# Mutating a minibinder against a DUF5071 protein

The target was a DUF5071 domain-containing protein from Gammaproteobacteria.

Target sequence: MKKQQSGCGSGSVKGFSTGSLYGIYTMRLVPVDKFDDEACENMMAASNEDLVPYIDDLLECLQDLNWPIAGPVSERLSTLGVELVKPVLDVLNSDDDVWKYWIVSHFLYQVEKEVFQLCRFKLNSIKLHPTKGEVEEEVHDVVCELLLARKTA

Starting minibinder: PEARLADILRRFRSGEPLSEDELVRLFLDGDLFQEEFRALYRQLRRDYGNSPQFRAAVRERRRRFRQ

A model of the two together, with the target as the first chain:
């Protein structure tokens, strides 16, 4: 029959297959929801080189650290090197103060010394000249705490 | 509660307009895919970024994390 499509008829089609049923020719490295343990396992096993193209997507997993996958993502991503610097600075330079809060209060404690040092100028800028939003969303507070905690990065 | 939340979620997924109260309910308690959460989050920031209600919801998410 020519009608062998998985989406046959219902919104929750029982015949819908996971990627694992077809075999994995390209591993999924970015979790798609807060319960995506398969992508987390693949991410943990992948090389740093393989993760570099996905840094922006993985940082977006850190917009709410209450998600079960956020901890593993943060830990795995933090072992990358200077490739993290531009994406992190892009977040710190944005107007998304809620996202900044999580990056500063959690992720930046975990990154390697060199990465932290390359972000330090922006962190000092927030310490000295915070925006109104950065004060209201406690980004200024957590930046000051981080700079004290990682004085010798 | 759950029945009302399920209706809000259904309407969100169908693209129907939602009030700030309904969007905040999803933000706090919705069982969303990551892509849906990102879209909801961007909408709340765009439309209600300075709203006391949204800012209180952000503080509640932080409080839940610390527990």
């Amino acid at each position: 029959m020519k009608k062998q499509q998985s989406g046959c008829g219902s919104g929750s089609v029982k015949g819908f297959s996971t990627g694992s049923l077809y075999g994995i020719y390209t591993m999924r490295l970015v979790p798609v929801d807060k319960f995506d343990d398969e992508a987390c396992e693949n991410m943990m096993a992948a090389s740093n080189e393989d993760l570099v193209p996905y840094i922006d997507d993985l940082l977006e997993c850190l917009q709410d650290l209450n998600w079960p996958i956020a901890g593993p993502v943060s830990e795995r991503l933090s072992t990358l090197g200077v490739e993290l610097v531009k994406p992190v600075l892009d977040v710190l330079n944005s107007d998304d103060d809620v996202w900044k809060y999580w990056i500063v209060s959690h992720f930046l404690y975990q990154v390697e010394k060199e990465v932290f040092q390359l972000c330090r100028f922006k962190l000092n800028s927030i310490k000295l000249h915070p925006t109104k939003g950065e004060v209201e969303e406690e980004v200024h507070d957590v930046v000051c705490e981080l700079l004290l905690a990682r004085k010798t990065a | 509660p759950e029945a009302r939340l399920a209706d809000i979620l259904r309407r969100f997924r169908s693209g129907e307009p939602l009030s700030e109260d309904e969007l905040v309910r999803l933000f706090l308690d919705g069982d969303l895919f990551q892509e849906e959460f990102r879209a909801l989050y961007r909408q709340l920031r765009r439309d209600y970024g300075n709203s006391p209600q949204f800012r209180a919801a952000v503080r509640e998410r932080r409080r839940r994390f610390r527990q």

All structures and outcomes here were computed rather than measured, with each effect judged by comparing predicted interfaces.

## Helices 3 and 4 of the binder

The first candidate carried p.Glu35Arg, a charge reversal in helix 3. The starting design, its parent, had no reliable placement on the target, so Glu35 had no known partner. The two performed about equally in silico, and the candidate was also left unplaced.

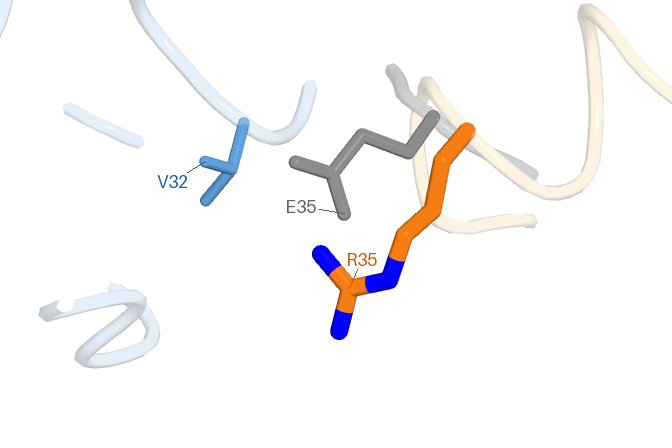
Binder p.Glu35Arg near target Val32, with the old side chain gray, the new one orange and target residues blue. Here and below, any dashes link polar atoms that lie close in one sampled model; only those that persist from model to model count as bonds in the text.

Next, p.Gln34Trp and p.Tyr41Lys changed two more helix 3 residues without assignable contacts. The pair underperformed in silico. No dependable complex emerged, and neither mutation could be blamed separately.

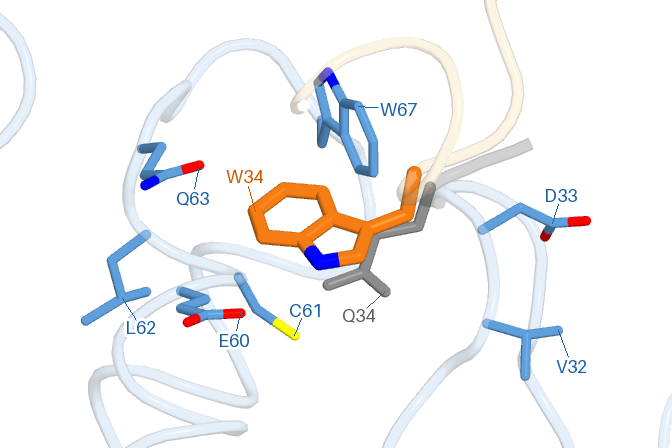
Binder p.Gln34Trp with target Val32, Asp33, Glu60, Cys61 and Trp67.

In helix 4, p.Arg62Ile swapped a long cation, its partners unknown, for a branched hydrocarbon. Affinity was expected to fall, though the docking remained too uncertain to show why.

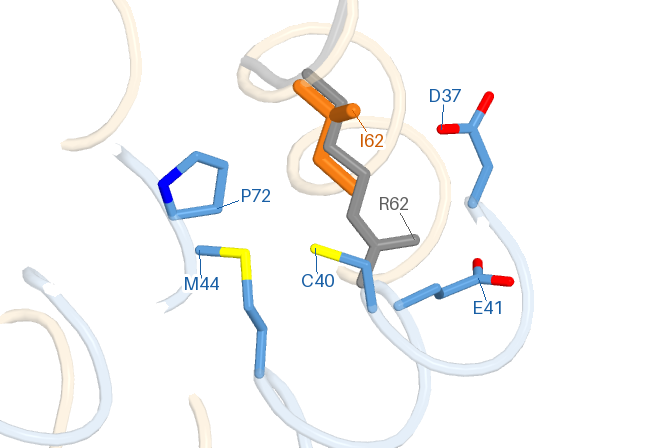
Binder p.Arg62Ile near target Asp37, Glu41 and Met44, with the old binder laid onto the new pose.

The mutation p.Arg61Ala trimmed the neighboring arginine, also unplaced, to a methyl group. This candidate underperformed in silico and gave no trustworthy contacts.

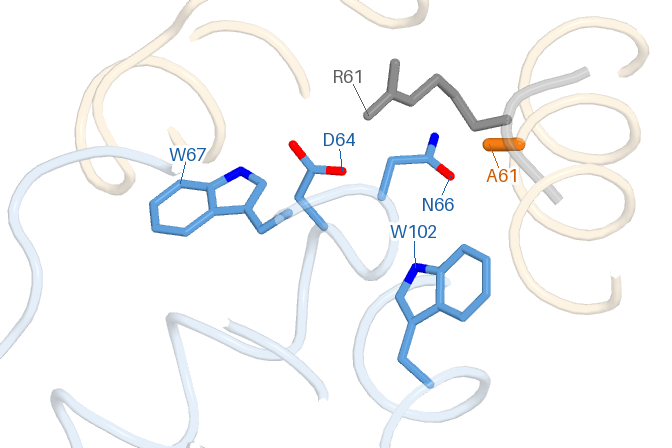
Binder p.Arg61Ala with target Asp64, Asn66, Trp67 and Trp102.

Two arginines of undefined role were replaced together by p.Arg45Lys in helix 3 and p.Arg62Phe in helix 4. The combination was expected to reduce affinity, with no settled interface to explain it.

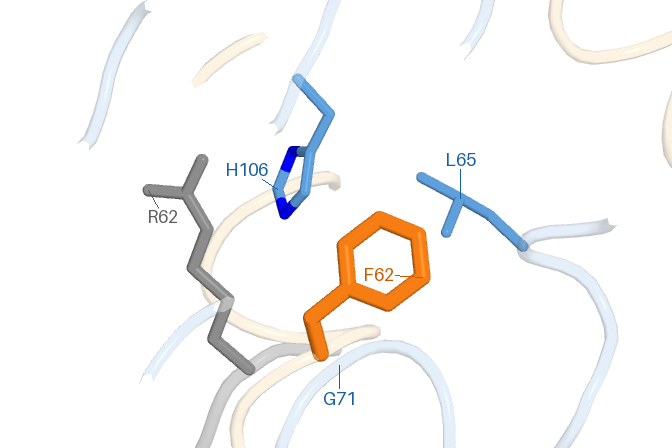
Binder p.Arg62Phe near target Leu65, Gly71 and His106, with the old binder laid onto the new pose.

With p.Phe37Gly, helix 3 lost an aromatic ring whose contacts were likewise unknown. The candidate underperformed in silico and stayed unplaced. Glycine's flexibility may have loosened the helix. The starting design remained the parent.

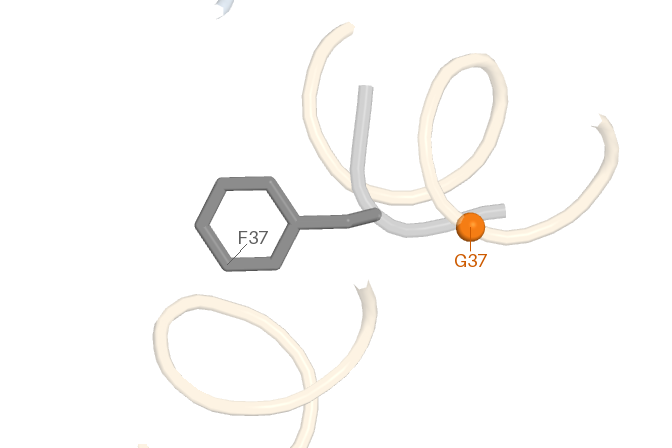
Binder p.Phe37Gly, with the old binder laid onto the new pose and no target residue close enough to draw.

## Helix 3 and the loop beyond it

The mutation p.Gln34Ile made a polar side chain, still without an identifiable partner, hydrophobic. This candidate outperformed the parent in silico and replaced it. A defined complex appeared, with binder Ile34 nestled against target Pro31, Val32, Asp33 and Trp67 and a main-chain hydrogen bond joining it to Val32. Isoleucine probably anchored the helix by covering the nonpolar surfaces of the proline, valine and tryptophan.

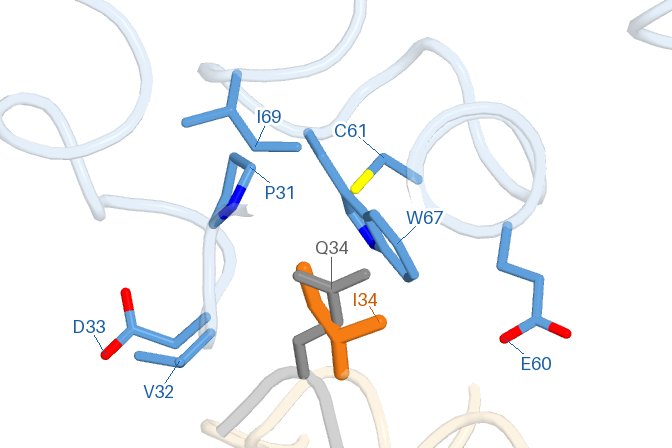
Binder p.Gln34Ile among target Pro31, Val32, Asp33 and Trp67.

In the following loop, p.Asn50Asp added a negative charge to a residue that made no consistent contact with the target. It was expected to enhance affinity and was carried forward.

Asp50 made no lasting contact either, so any effect was presumably indirect. Elsewhere, binder Ile34 reached target Glu60 and Cys61, and binder Arg38 settled against target Gln63. Binder Tyr41 lost a hydrogen bond to target Asp96, and binder Arg62 left target Trp102.

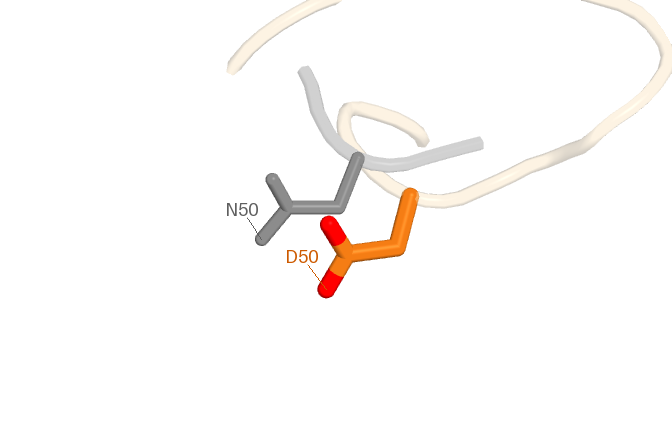
Binder p.Asn50Asp, with no target residue close enough to draw.

Then p.Tyr41Lys was tried alone, replacing a ring that lay against target Asp96 and Val98. The candidate outperformed the parent by a wide margin in silico and became the new parent.

Lys41 kept those contacts, added a salt bridge to Asp96 and hydrogen-bonded to target Gln63. Binder Arg45 also paired with Asp96, and the Ile34 backbone bonded to Gln63, although helix 4 gave up contacts with target Gln63, Asp64 and Glu138. Lysine seemed to suit this site because its aliphatic stem could cover the valine while its amine met the aspartate. Its earlier showing beside Trp34 suggested that this benefit depended on a helix already seated.

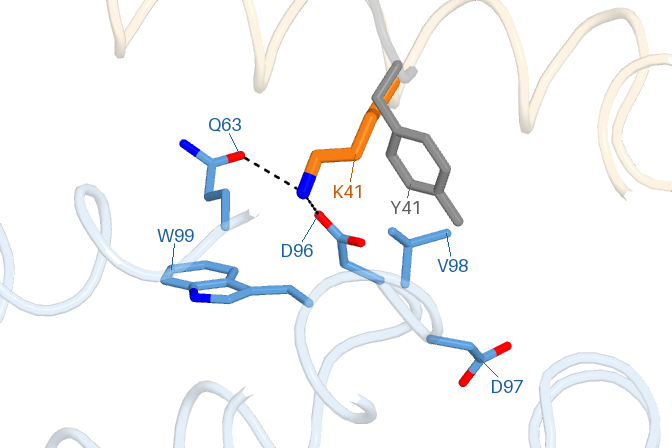
Binder p.Tyr41Lys with target Gln63, Asp96 and Val98.

The next candidate combined p.Ile34Thr and p.Asp50Gln. Binder Ile34 had been lodged among target Pro31, Val32, Asp33, Glu60, Cys61 and Trp67, while Asp50 sat near the similarly charged target Glu136. A large loss of affinity was expected, and the complex could no longer be modelled reliably. A smaller, more polar threonine plausibly weakened the anchor, but the two mutations were not separated.

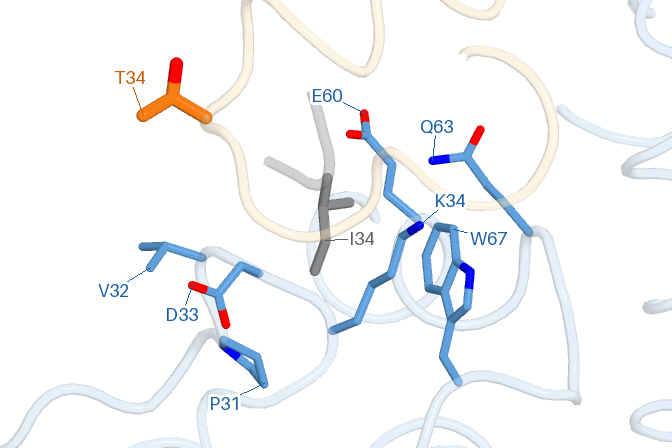
Binder p.Ile34Thr near target Pro31, Val32 and Trp67, with the variant laid onto the parent's pose.

## Side chains near the target's glutamates

The mutations p.Asp31Ser and p.Arg55Ala shortened two charged binder residues. Asp31, in a loop, only grazed target Phe35, and Arg55, in helix 4, just reached target Glu137. The candidate badly underperformed in silico and lost its defined placement. Removing a cation near a glutamate may have contributed, but such faint contacts hardly explained so large a drop.

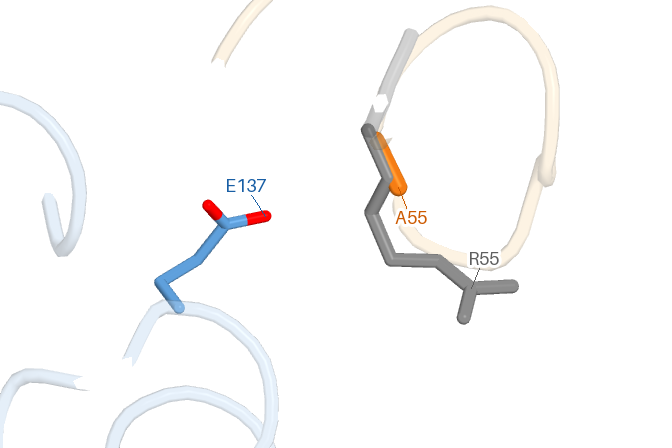
Binder p.Arg55Ala near target Glu137, with the variant laid onto the parent's pose.

The mutation p.Glu35Arg was then tested in the current parent, where binder Glu35 brushed target Glu60. It was expected to reduce affinity sharply, and no credible docking remained. Simple charge matching would have suggested the opposite, and the contacts offered no explanation.

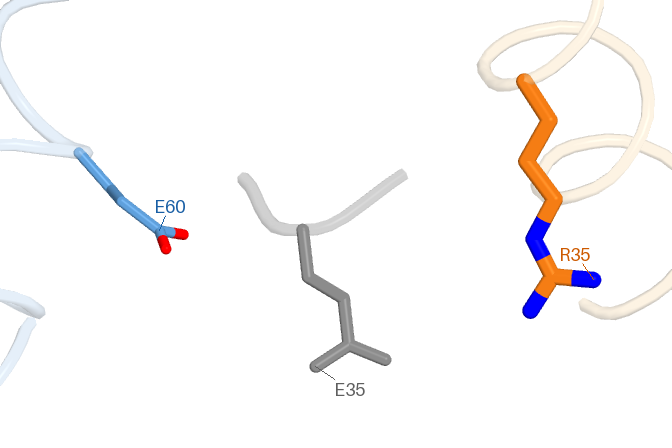
Binder p.Glu35Arg near target Glu60, with the variant laid onto the parent's pose.

Another candidate revisited p.Arg62Ile. Binder Arg62 now rested on target Tyr101 and Trp102, formed salt bridges with Glu137 and Glu138, and hydrogen-bonded to the Glu137 backbone. The mutant heavily underperformed in silico.

Ile62 still touched both rings, but the polar bonds vanished, the binder shifted, and its Phe65 came away from target Asn66. Hydrophobic contact alone was apparently insufficient here, as arginine could both lie along the rings and reach the acids. That reading also fitted the earlier isoleucine and phenylalanine candidates.

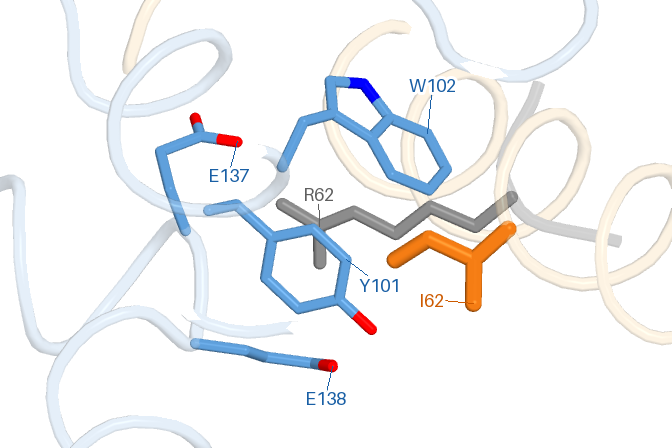
Binder p.Arg62Ile with target Tyr101, Trp102, Glu137 and Glu138.

Next came p.Asp31Glu with p.Arg38Ala. Binder Asp31 skimmed target Phe35, whereas Arg38 lay against target Glu60, Gln63 and Trp99 and formed a salt bridge with Glu60. The pair was expected to reduce affinity greatly, and the placement became uncertain. Alanine could replace neither the arginine's charge nor its reach, making it the likelier cause. Still, both candidates altered at position 31 fared poorly, so that change could not be dismissed.

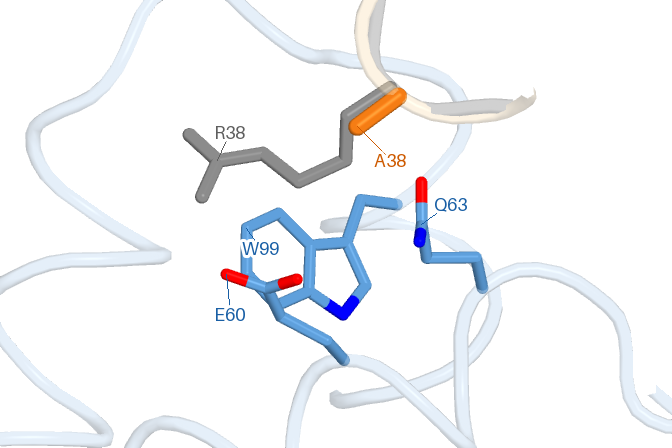
Binder p.Arg38Ala near target Glu60, Gln63 and Trp99, with the variant laid onto the parent's pose.

## The rim of the interface

In helix 3, p.Glu35Arg was paired with p.Leu44Met. Binder Glu35 lightly touched target Glu60, and Leu44 had no persistent target contact. This candidate outperformed the parent in silico, and both mutations were kept.

Arg35 still only grazed Glu60, and Met44 stayed off the target. The binder's Arg38 backbone gained a hydrogen bond to target Gln63, while Phe37 and Arg38 stopped packing against that residue and binder Gly30 lost a backbone bond to target Lys34. Since Arg35 alone had fared so poorly in the same parent, Met44 made the difference in this background, perhaps by adjusting how the binder packed internally. It was never tested without Arg35.

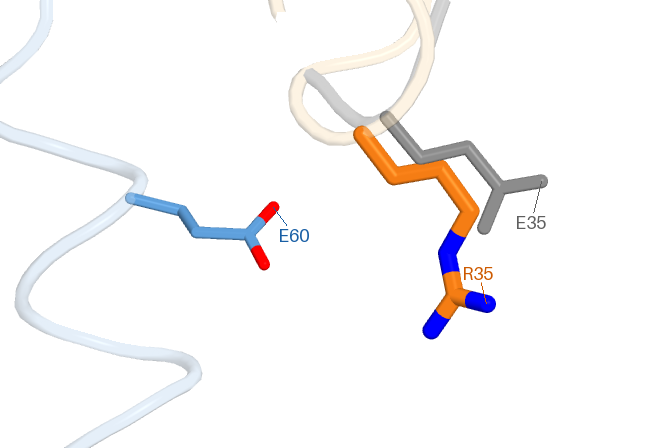
Binder p.Glu35Arg beside target Glu60.

The mutation p.Arg35Lys exchanged that arginine, marginally in contact with target Glu60, for another cation. Expected affinity was essentially unchanged, and the parent kept Arg35. Lys35 did form salt bridges with target Asp57 and Glu60, but ion pairs at an exposed edge may have gained little over contact with water.

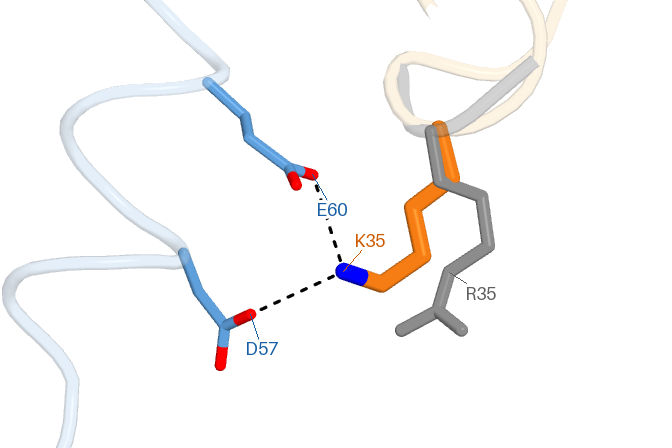
Binder p.Arg35Lys with target Asp57 and Glu60.

In helix 4, p.Phe54His put a smaller, polar ring in place of one that made only glancing contact with target Val98. The candidate fell far short of the parent in silico and had no dependable placement. So slight a contact explained little. Phe54 may instead have supported the binder's own fold.

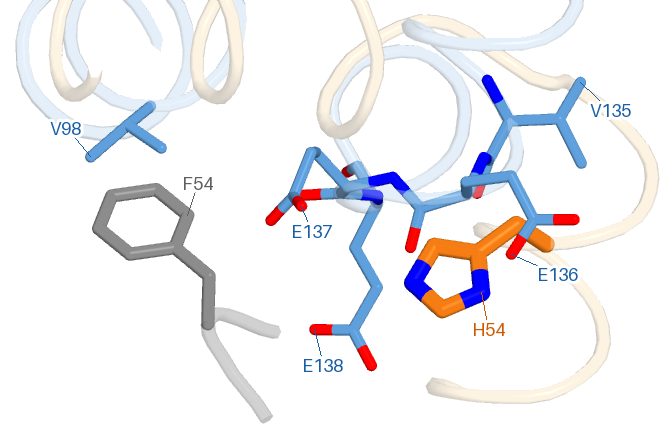
Binder p.Phe54His near target Val98, Val135 and Glu137, with the variant laid onto the parent's pose.

## The assembled interface

The best design carried p.Gln34Ile, p.Glu35Arg, p.Tyr41Lys, p.Leu44Met and p.Asn50Asp. It far outperformed the starting design in silico and had a confidently predicted interface.

Final sequence: PEARLADILRRFRSGEPLSEDELVRLFLDGDLFIREFRALKRQMRRDYGDSPQFRAAVRERRRRFRQ

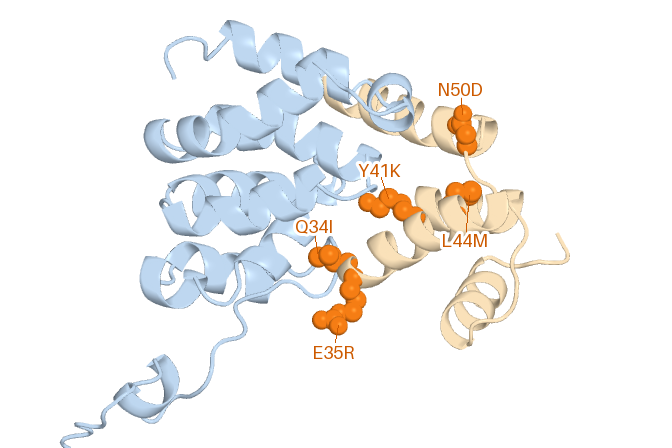
The final complex, with the target pale blue, the binder pale orange and side chains that differ from the start as orange spheres.

## What this target wants

The predictions favored a hydrophobic anchor accompanied by long, positively charged side chains. On binder helix 3, that meant isoleucine at 34 against target Pro31, Val32 and Trp67, with Phe37 also on Trp67. Lysine at 41 covered target Val98 and paired with Asp96. Binder Arg38 and Arg45 met target Glu60 and Asp95, respectively.

On helix 4, the clearest preference was for arginine at 62, spanning target Tyr101, Trp102, Glu137 and Glu138. Binder Arg55 and Arg59 added salt bridges along target Glu136 to Glu138, and binder Arg61 paired with target Asp64. Nonpolar contact came from binder Val58 on target Val98 and binder Phe65 on target Leu65 and Trp102, though neither position was varied.

The predictions disfavored a purely hydrophobic residue at binder position 62, histidine at 54 and, in the unplaced starting design, glycine at 37 or alanine at 61. Tryptophan or threonine at 34, alanine at 38 or 55, and changes at 31 were suspect, but appeared only in double mutants. Positive charge was not favored everywhere: at position 35 it appeared in an improved design only alongside Met44, and extra salt bridges there brought no predicted gain in affinity.